The target was a DUF3168 domain-containing protein from Actinomadura, or possibly a single domain of it. The site was a helix and the loop that follows, bordered by a short strand and a second loop bearing acidic residues. The binder was a nanobody, numbered here sequentially along its chain. All structures were modelled, and every effect on binding is a computed estimate that no experiment has tested.

Target sequence: MADLPKLPDTEALALDLLNYYLPGEANFRTTAPNDWSKALPLVWVARTSGRTVDYRVDHAILSVSVVASTRKAASDLARRVQSAFYQARRDNYFSEEGVVSNFETIKGPQLDRDGLTGKHPDSFNFDATYDLWARARD

Starting nanobody: QVQLVESGGGLVQAGGSLRLSCAASGSVSGIFSMGWYRQAPGKERELVAAINSRGDRAYYADSVKGRFTISRDNAKNTVYLQMNSLKPEDTAVYYCAAKHRYRDDPYWGQGTQVTVSS

In silico complex, binder last:
């Protein structure tokens, strides 16, 4: 009996590529950390919408929050994260979780004054929204 | 489960060199990066260097750039930290860490002491 085909996991693929292109530059996660003060700099990735096309390609809308202890650090890291996604598109980055087939910026990094920083006043949060296309690996 | 075994720590005079090794075993195919952290007494653990799974991209803390080099031998699942031009402020327990695809928290080694005397 053959196993069902494995669909791409675009959140996991995003973590894979971020750890590949930016090793050590942040804590890259899909879940909120228990202790935010010890998790900075943090990059929090979540798939907030999207669609799977023909069960082989995921068009994932990713919310990406970059949090650091200074505004400059958060802003600089947010741009490096965006750049890593563009490089992954250029390289057709792949891992066990899938293959990057396209990437676009829906909303570039912007300071979020009321979101995560409202709960953690000694930190700075830049939010972005990206469209990352992942196809399944055979 | 991943097990990390560090070696190579010791006592060295300022200006000297040490090479740390960290061998990974167990579910190593899921490791997407490895690195070295250090913790001096009374201070928080800080990242020193990290290297991606292919070994072609590395990060260094500003305090060690130009003096420390991280590398890996994927055939042996081992990561090395070459520490040159050591300073007393490099004195710390050095911990190997491995980030794994299916865990939010890294796997940690037990640590190895590096002491740099004046």
């Amino acid at each position: 009996m053959a196993d069902l085909p494995k669909l791409p996991d675009t959140e996991a693929l995003a973590l894979d590529l971020l750890n590949y292109y930016l090793p050590g530059e942040a804590n890259f996660r899909t879940t909120a950390p228990n202790d935010w003060s010890k998790a900075l700099p943090l990059v929090w990735v979540a798939r907030t919408s999207g669609r799977t096309v023909d069960y082989r390609v995921d068009h994932a809308i990713l919310s990406v929050s970059v949090v650091a202890s200074t505004r400059k650090a958060a802003s600089d890291l947010a741009r490096r994260v965006q750049s890593a996604f563009y490089q992954a598109r250029r390289d057709n980055y792949f891992s066990e979780e899938g293959v990057v087939s396209n990437f676009e910026t829906i909303k570039g990094p912007q300071l979020d004054r009321d979101g995560l920083t409202g709960k953690h006043p000694d930190s700075f949060n830049f939010d972005a929204t990206y469209d990352l296309w992942a196809r399944a690996r055979d | 489960q991943v097990q990390l075994v560090e070696s190579g720590g010791g006592l060295v005079q300022a200006g000297g060199s040490l090479r740390l090794s960290c061998a990974a075993s167990g579910s190593v195919s899921g490791i997407f990066s490895m690195g070295w952290y250090r913790q001096a007494p009374g201070k928080e653990r800080e990242l020193v260097a990290a290297i991606n799974s292919r070994g072609d991209r590395a990060y260094y803390a500003d305090s060690v750039k130009g003096r420390f080099t991280i590398s890996r031998d994927n055939a042996k699942n081992t990561v090395y930290l070459q520490m040159n031009s050591l300073k007393p402020e490099d004195t710390a327990v050095y911990y190997c860490a491995a980030k794994h695809r299916y865990r939010d928290d890294p796997y940690w080694g037990q640590g190895t002491q590096v002491t740099v005397s004046s």

In the starting model, the nanobody's CDR2 gathered around target Y20, Y21 and P23, CDR1 met target N19, and CDR3 reached the charged residues D16, R29, E96 and E97. Each trial mutated the best design so far, the incumbent, and was compared with it.

## Trial 1: F32Y/I51F/R101K

Binder F32 in CDR1 rested against target N19, and I51 in CDR2 grazed target P23. R101 in CDR3 formed salt bridges with target D16 and E96.

In the F32Y/I51F/R101K variant, predicted recognition of the target was far poorer. No reliable binding arrangement emerged, and no single mutation could be blamed. The starting design remained the incumbent.

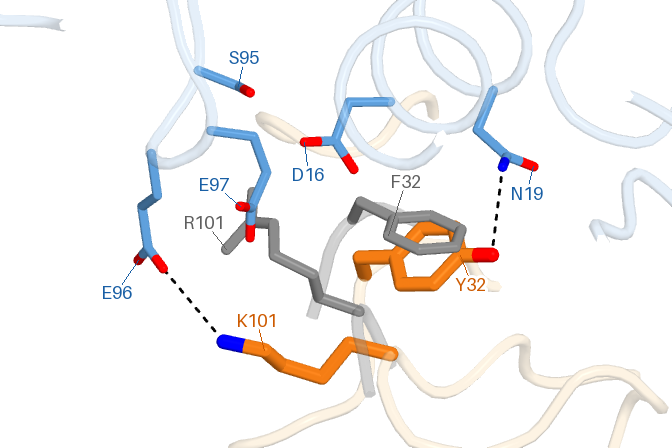
R101K and F32Y near target D16, N19, E96 and E97, with old side chains in gray, new ones in orange and target residues in blue. These views use one predicted model apiece and draw its polar contacts as dashes; the description keeps to bonds found in a majority of the models.

## Trial 2: S53N

Binder S53, in CDR2, had no consistent contact with the target.

Introduced into the binder, S53N gave an improved predicted affinity and was carried forward. N53 only brushed target Y20, but neighbouring binder R54 traded its hydrogen bond to Y20 for one to the backbone of target F94. The benefit may have come indirectly, through the way the loop settled.

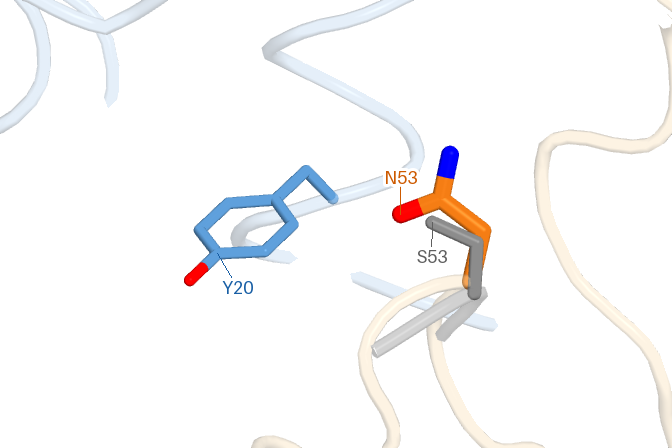
S53N beside target Y20.

## Trial 3: S29R

Binder S29, in CDR1, lay just within reach of target E96.

Upon S29R, the complex was predicted to form about as readily, so the incumbent stayed. The arginine also only skimmed E96 and made no salt bridge. Placing opposite charges near each other was apparently not enough.

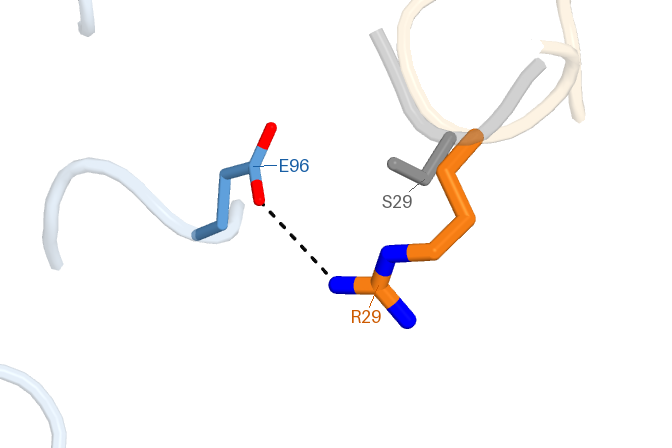
S29R near target E96.

## Trial 4: N52Y

Binder N52, in CDR2, hydrogen-bonded to the backbone of target Y20 and nestled against Y20 and P23.

The N52Y change seemed to hurt predicted binding badly and was dropped. The model could not place this variant with confidence. A bulky ring probably could neither fit the space nor reproduce the amide's bond to the backbone.

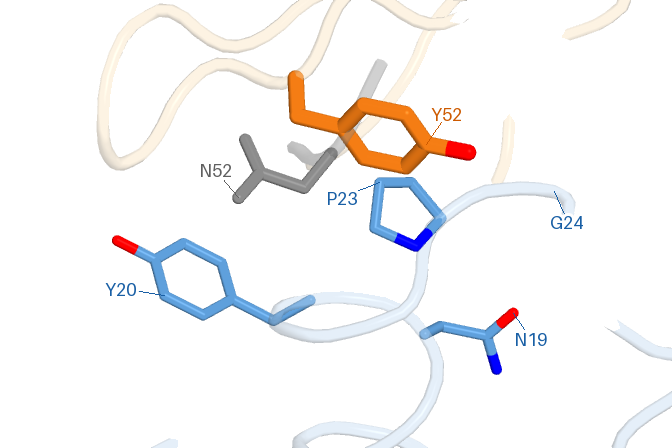
N52Y with target N19, Y20, P23 and G24.

## Trial 5: N52D

N52D replaced the same amide, bonded to the target Y20 backbone, with a carboxylate of similar size.

This variant was likely a far poorer binder than the incumbent and was set aside, again with no dependable pose. Size alone therefore could not explain this position. Asparagine can donate a hydrogen bond to a backbone carbonyl, whereas charged aspartate cannot, which suggested a need for a compact, neutral donor.

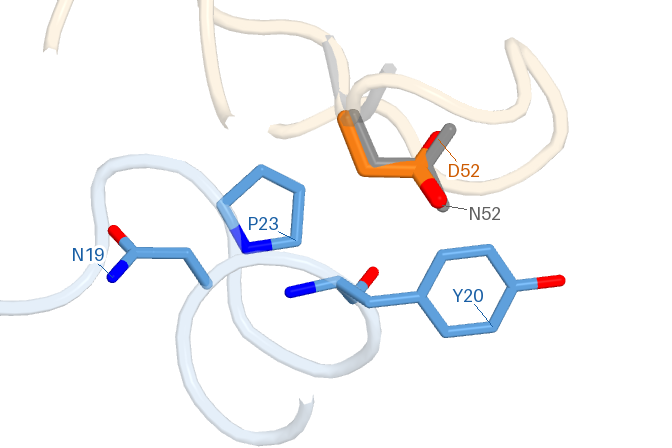
N52D, laid onto the earlier design's pose, with target N19, Y20 and P23.

## Trial 6: A50P

Binder A50, at the start of CDR2, sat against target P23.

With A50P engineered into the binder, the target was expected to find it a much looser partner, and alanine stayed. No convincing complex was obtained. Proline removes a backbone NH and restricts the chain, so it may have distorted the strand supporting CDR2.

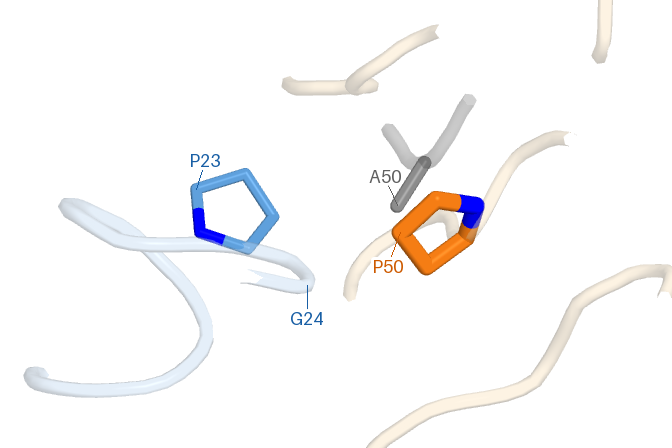
A50P near target P23 and G24.

## Trial 7: R54S

Binder R54, in CDR2, lay against target Y20 and hydrogen-bonded to the backbone of target F94.

In the R54S variant, modelled recognition was far poorer, and the incumbent held. The binder's placement became uncertain. Serine was presumably too short to cover the tyrosine and also reach the second loop.

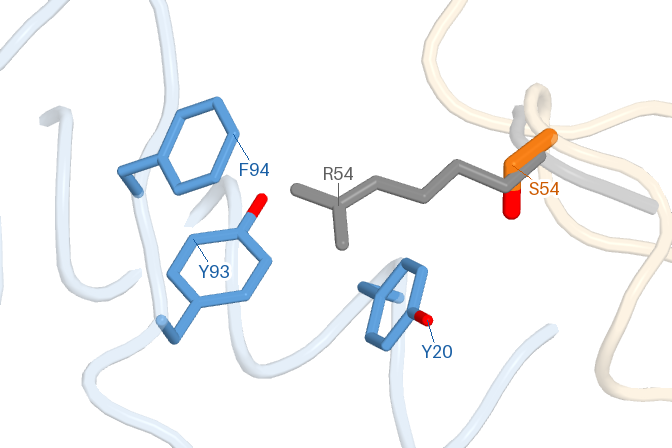
R54S with target Y20, Y93 and F94.

## Trial 8: F32W

Binder F32, in CDR1, leaned on N19 of the target helix.

F32W gave a greatly improved predicted affinity and joined S53N in the incumbent. Tryptophan kept the N19 contact, extended to target L15 and hydrogen-bonded to target D16. Its larger ring and indole NH, a donor that phenylalanine lacks, seemed well matched to a helix face mixing greasy and polar groups.

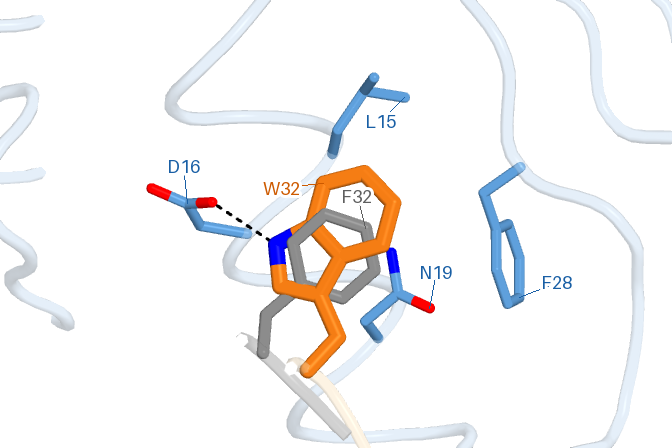
F32W with target L15, D16, N19 and F28.

## Trial 9: R101G

In the current incumbent, binder R101 in CDR3 formed salt bridges with target D16 and E97.

Upon R101G, the complex was predicted to form far less readily, so arginine stayed. Glycine made no lasting contact. Binder Y102 gained a contact with target A12, while binder Y59 lost its contact with target E25. The missing salt bridges were the likeliest cause, perhaps compounded by a floppier loop.

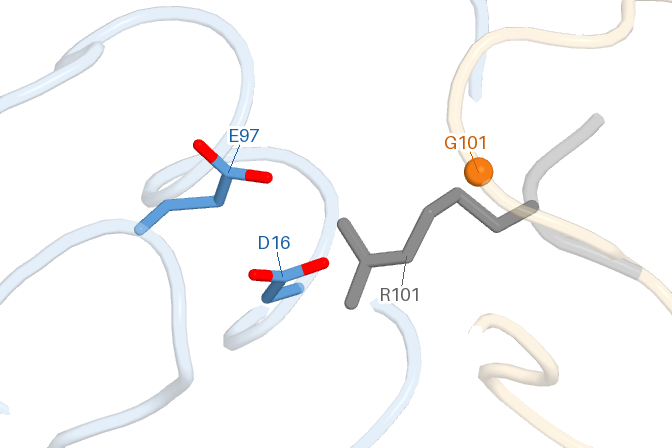
R101G near target D16 and E97.

## Trial 10: N53L

Binder N53, in CDR2, made only glancing contact with target Y20.

The N53L change seemed to hurt predicted binding and was not kept. Leucine found no steady partner on the target. So small a contact change explained little, though asparagine may support the loop's shape better than either serine or leucine.

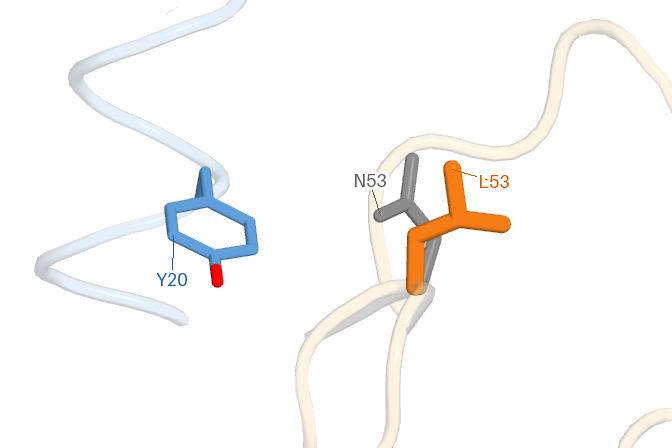
N53L beside target Y20.

## Trial 11: R57S

Binder R57, in CDR2, rested on target Y21.

With R57S, the nanobody was likely a poorer binder than the incumbent, which was retained. Serine hydrogen-bonded to the Y21 backbone and touched target P23. These gains apparently did not make up for losing a long side chain against the tyrosine.

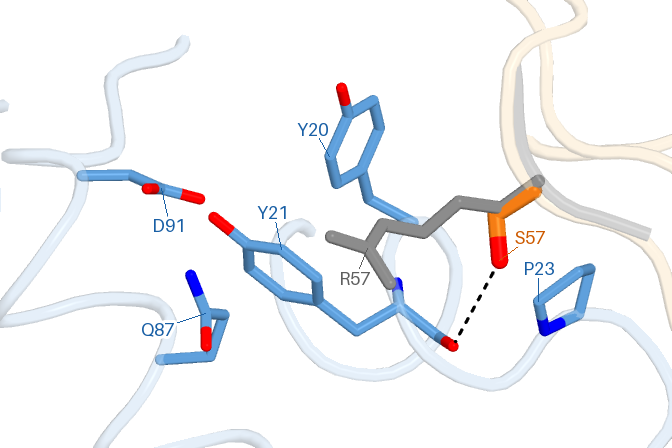
R57S with target Y20, Y21, P23, Q87 and D91.

## Trial 12: R101Y

R101Y put an aromatic ring in place of the CDR3 arginine paired with target D16 and E97.

The target was expected to find this variant a looser partner, and it was discarded. Y101 lay against target A12 and E97. Elsewhere, binder W32 reached A12, S33 hydrogen-bonded to target N19 and Y59 met target G24, while binder K99 lost its bond to the target A26 backbone. The added contacts may have softened the loss compared with glycine, but did not appear to replace the charge pairing.

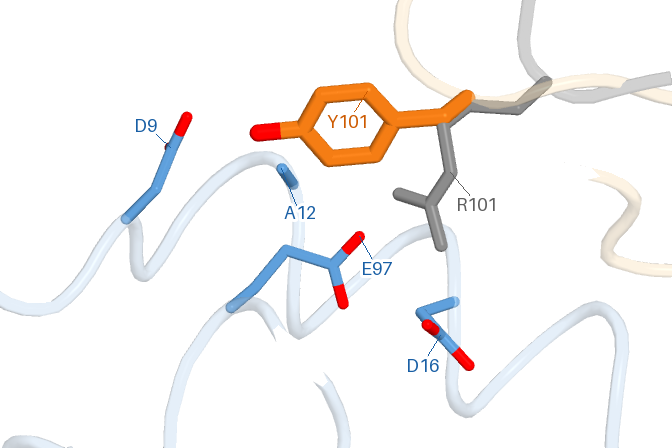
R101Y with target D9, A12, D16 and E97.

## Trial 13: Y59D

Binder Y59, in CDR2, lay alongside target E25.

In the Y59D variant, predicted recognition was far poorer, so tyrosine stayed. Aspartate touched target P23 and E25 and hydrogen-bonded to the G24 backbone, but it also brought a negative charge close to E25. Repulsion, together with loss of the ring, probably outweighed the new bond.

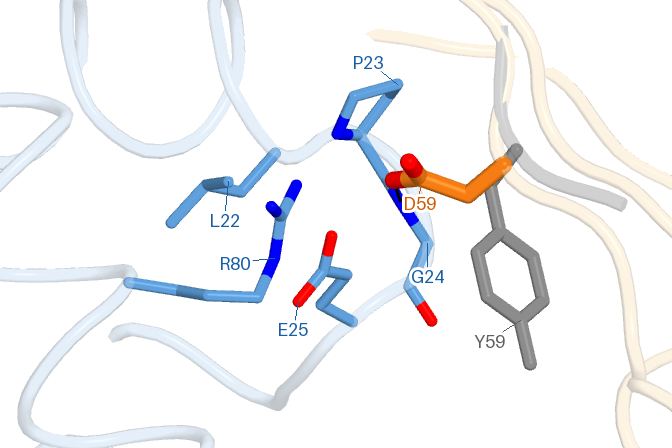
Y59D with target P23, G24, E25 and R80.

## Trial 14: R101H

R101H swapped the arginine bridging target D16 and E97 for a shorter, ring-shaped side chain.

It gave a severely compromised predicted affinity and was not adopted. Histidine only grazed the acids. Mostly uncharged at neutral pH, it presumably lacked both the reach and the charge this patch favored.

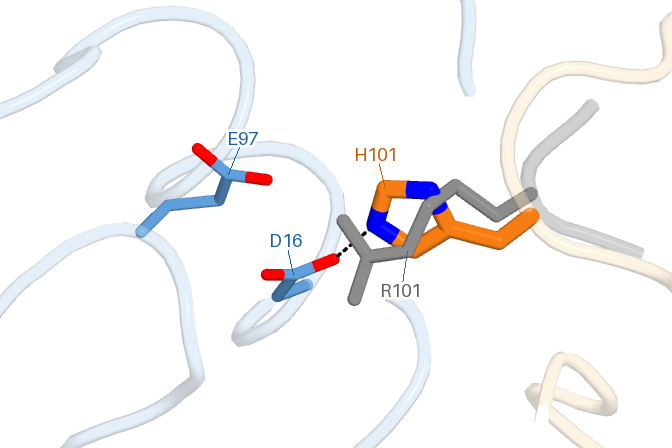
R101H near target D16 and E97.

## Trial 15: S33T/D56V/R57Y

Binder S33 in CDR1 lightly touched target P23 and G24. In CDR2, D56 contacted and hydrogen-bonded to target Y20, while R57 rested on target Y21.

Upon S33T/D56V/R57Y, the complex was predicted to form more readily, and all three mutations were kept. T33 settled against target N19 and P23, V56 stayed on Y20 without the hydrogen bond, and Y57 spread across Y20, Y21 and P23. Binder K99 gained a hydrogen bond to N19, while Y59 left target E25 and D104 lost its packing with target R29 but retained the salt bridge. Fuller nonpolar coverage of the target's rings was a plausible explanation, though no mutation could be credited alone.

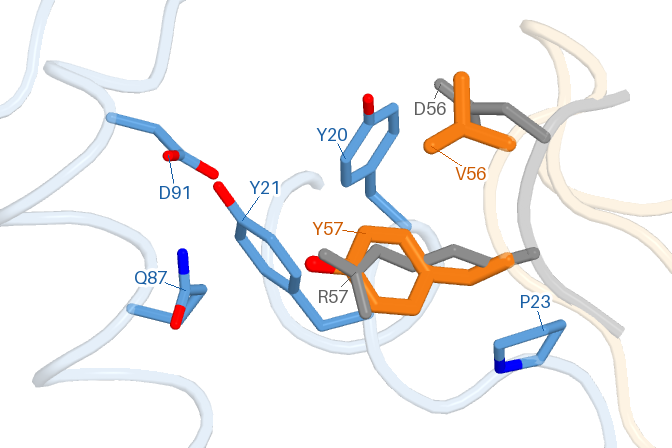
R57Y and D56V with target Y20, Y21, P23, Q87 and D91.

## The final design

The best design overall was F32W/S33T/S53N/D56V/R57Y. It was predicted to bind far better than the starting nanobody, with a confidently modelled interface.

Final nanobody: QVQLVESGGGLVQAGGSLRLSCAASGSVSGIWTMGWYRQAPGKERELVAAINNRGVYAYYADSVKGRFTISRDNAKNTVYLQMNSLKPEDTAVYYCAAKHRYRDDPYWGQGTQVTVSS

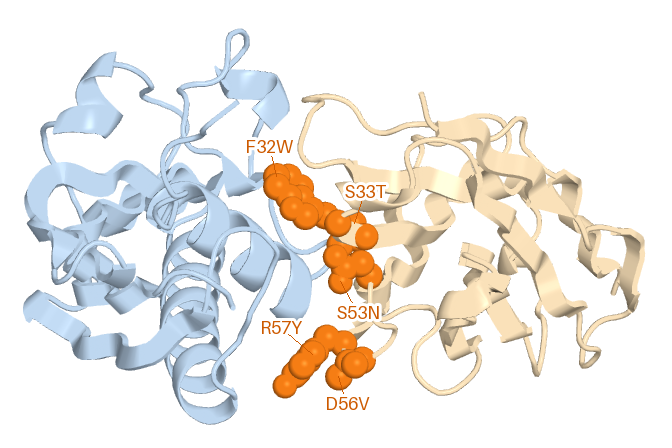
The whole final complex, with the target in pale blue, the binder in pale orange and side chains that differ from the start as orange spheres.

## What this target wants

The predictions favored close coverage of target Y20, Y21 and P23. On the binder, that meant a small alanine at 50, a compact hydrogen-bond donor at 52, and a long arginine at 54 reaching the target F94 backbone. Asparagine was preferred at 53, and T33, V56 and Y57 were favored as a set.

Along the target helix, the models favored tryptophan at binder position 32, spanning L15, D16 and N19, and arginine at 101, pairing with D16 and E97. Binder L47 against target G24, K99 bonded to N19 and the A26 backbone, and D104 paired with R29 completed the interface, although none was varied.

The predictions argued against proline at binder position 50, bulk or negative charge at 52, leucine at 53, short side chains at 54 or 57, an acid at 59 beside target E25, and giving up the long, positive side chain at 101.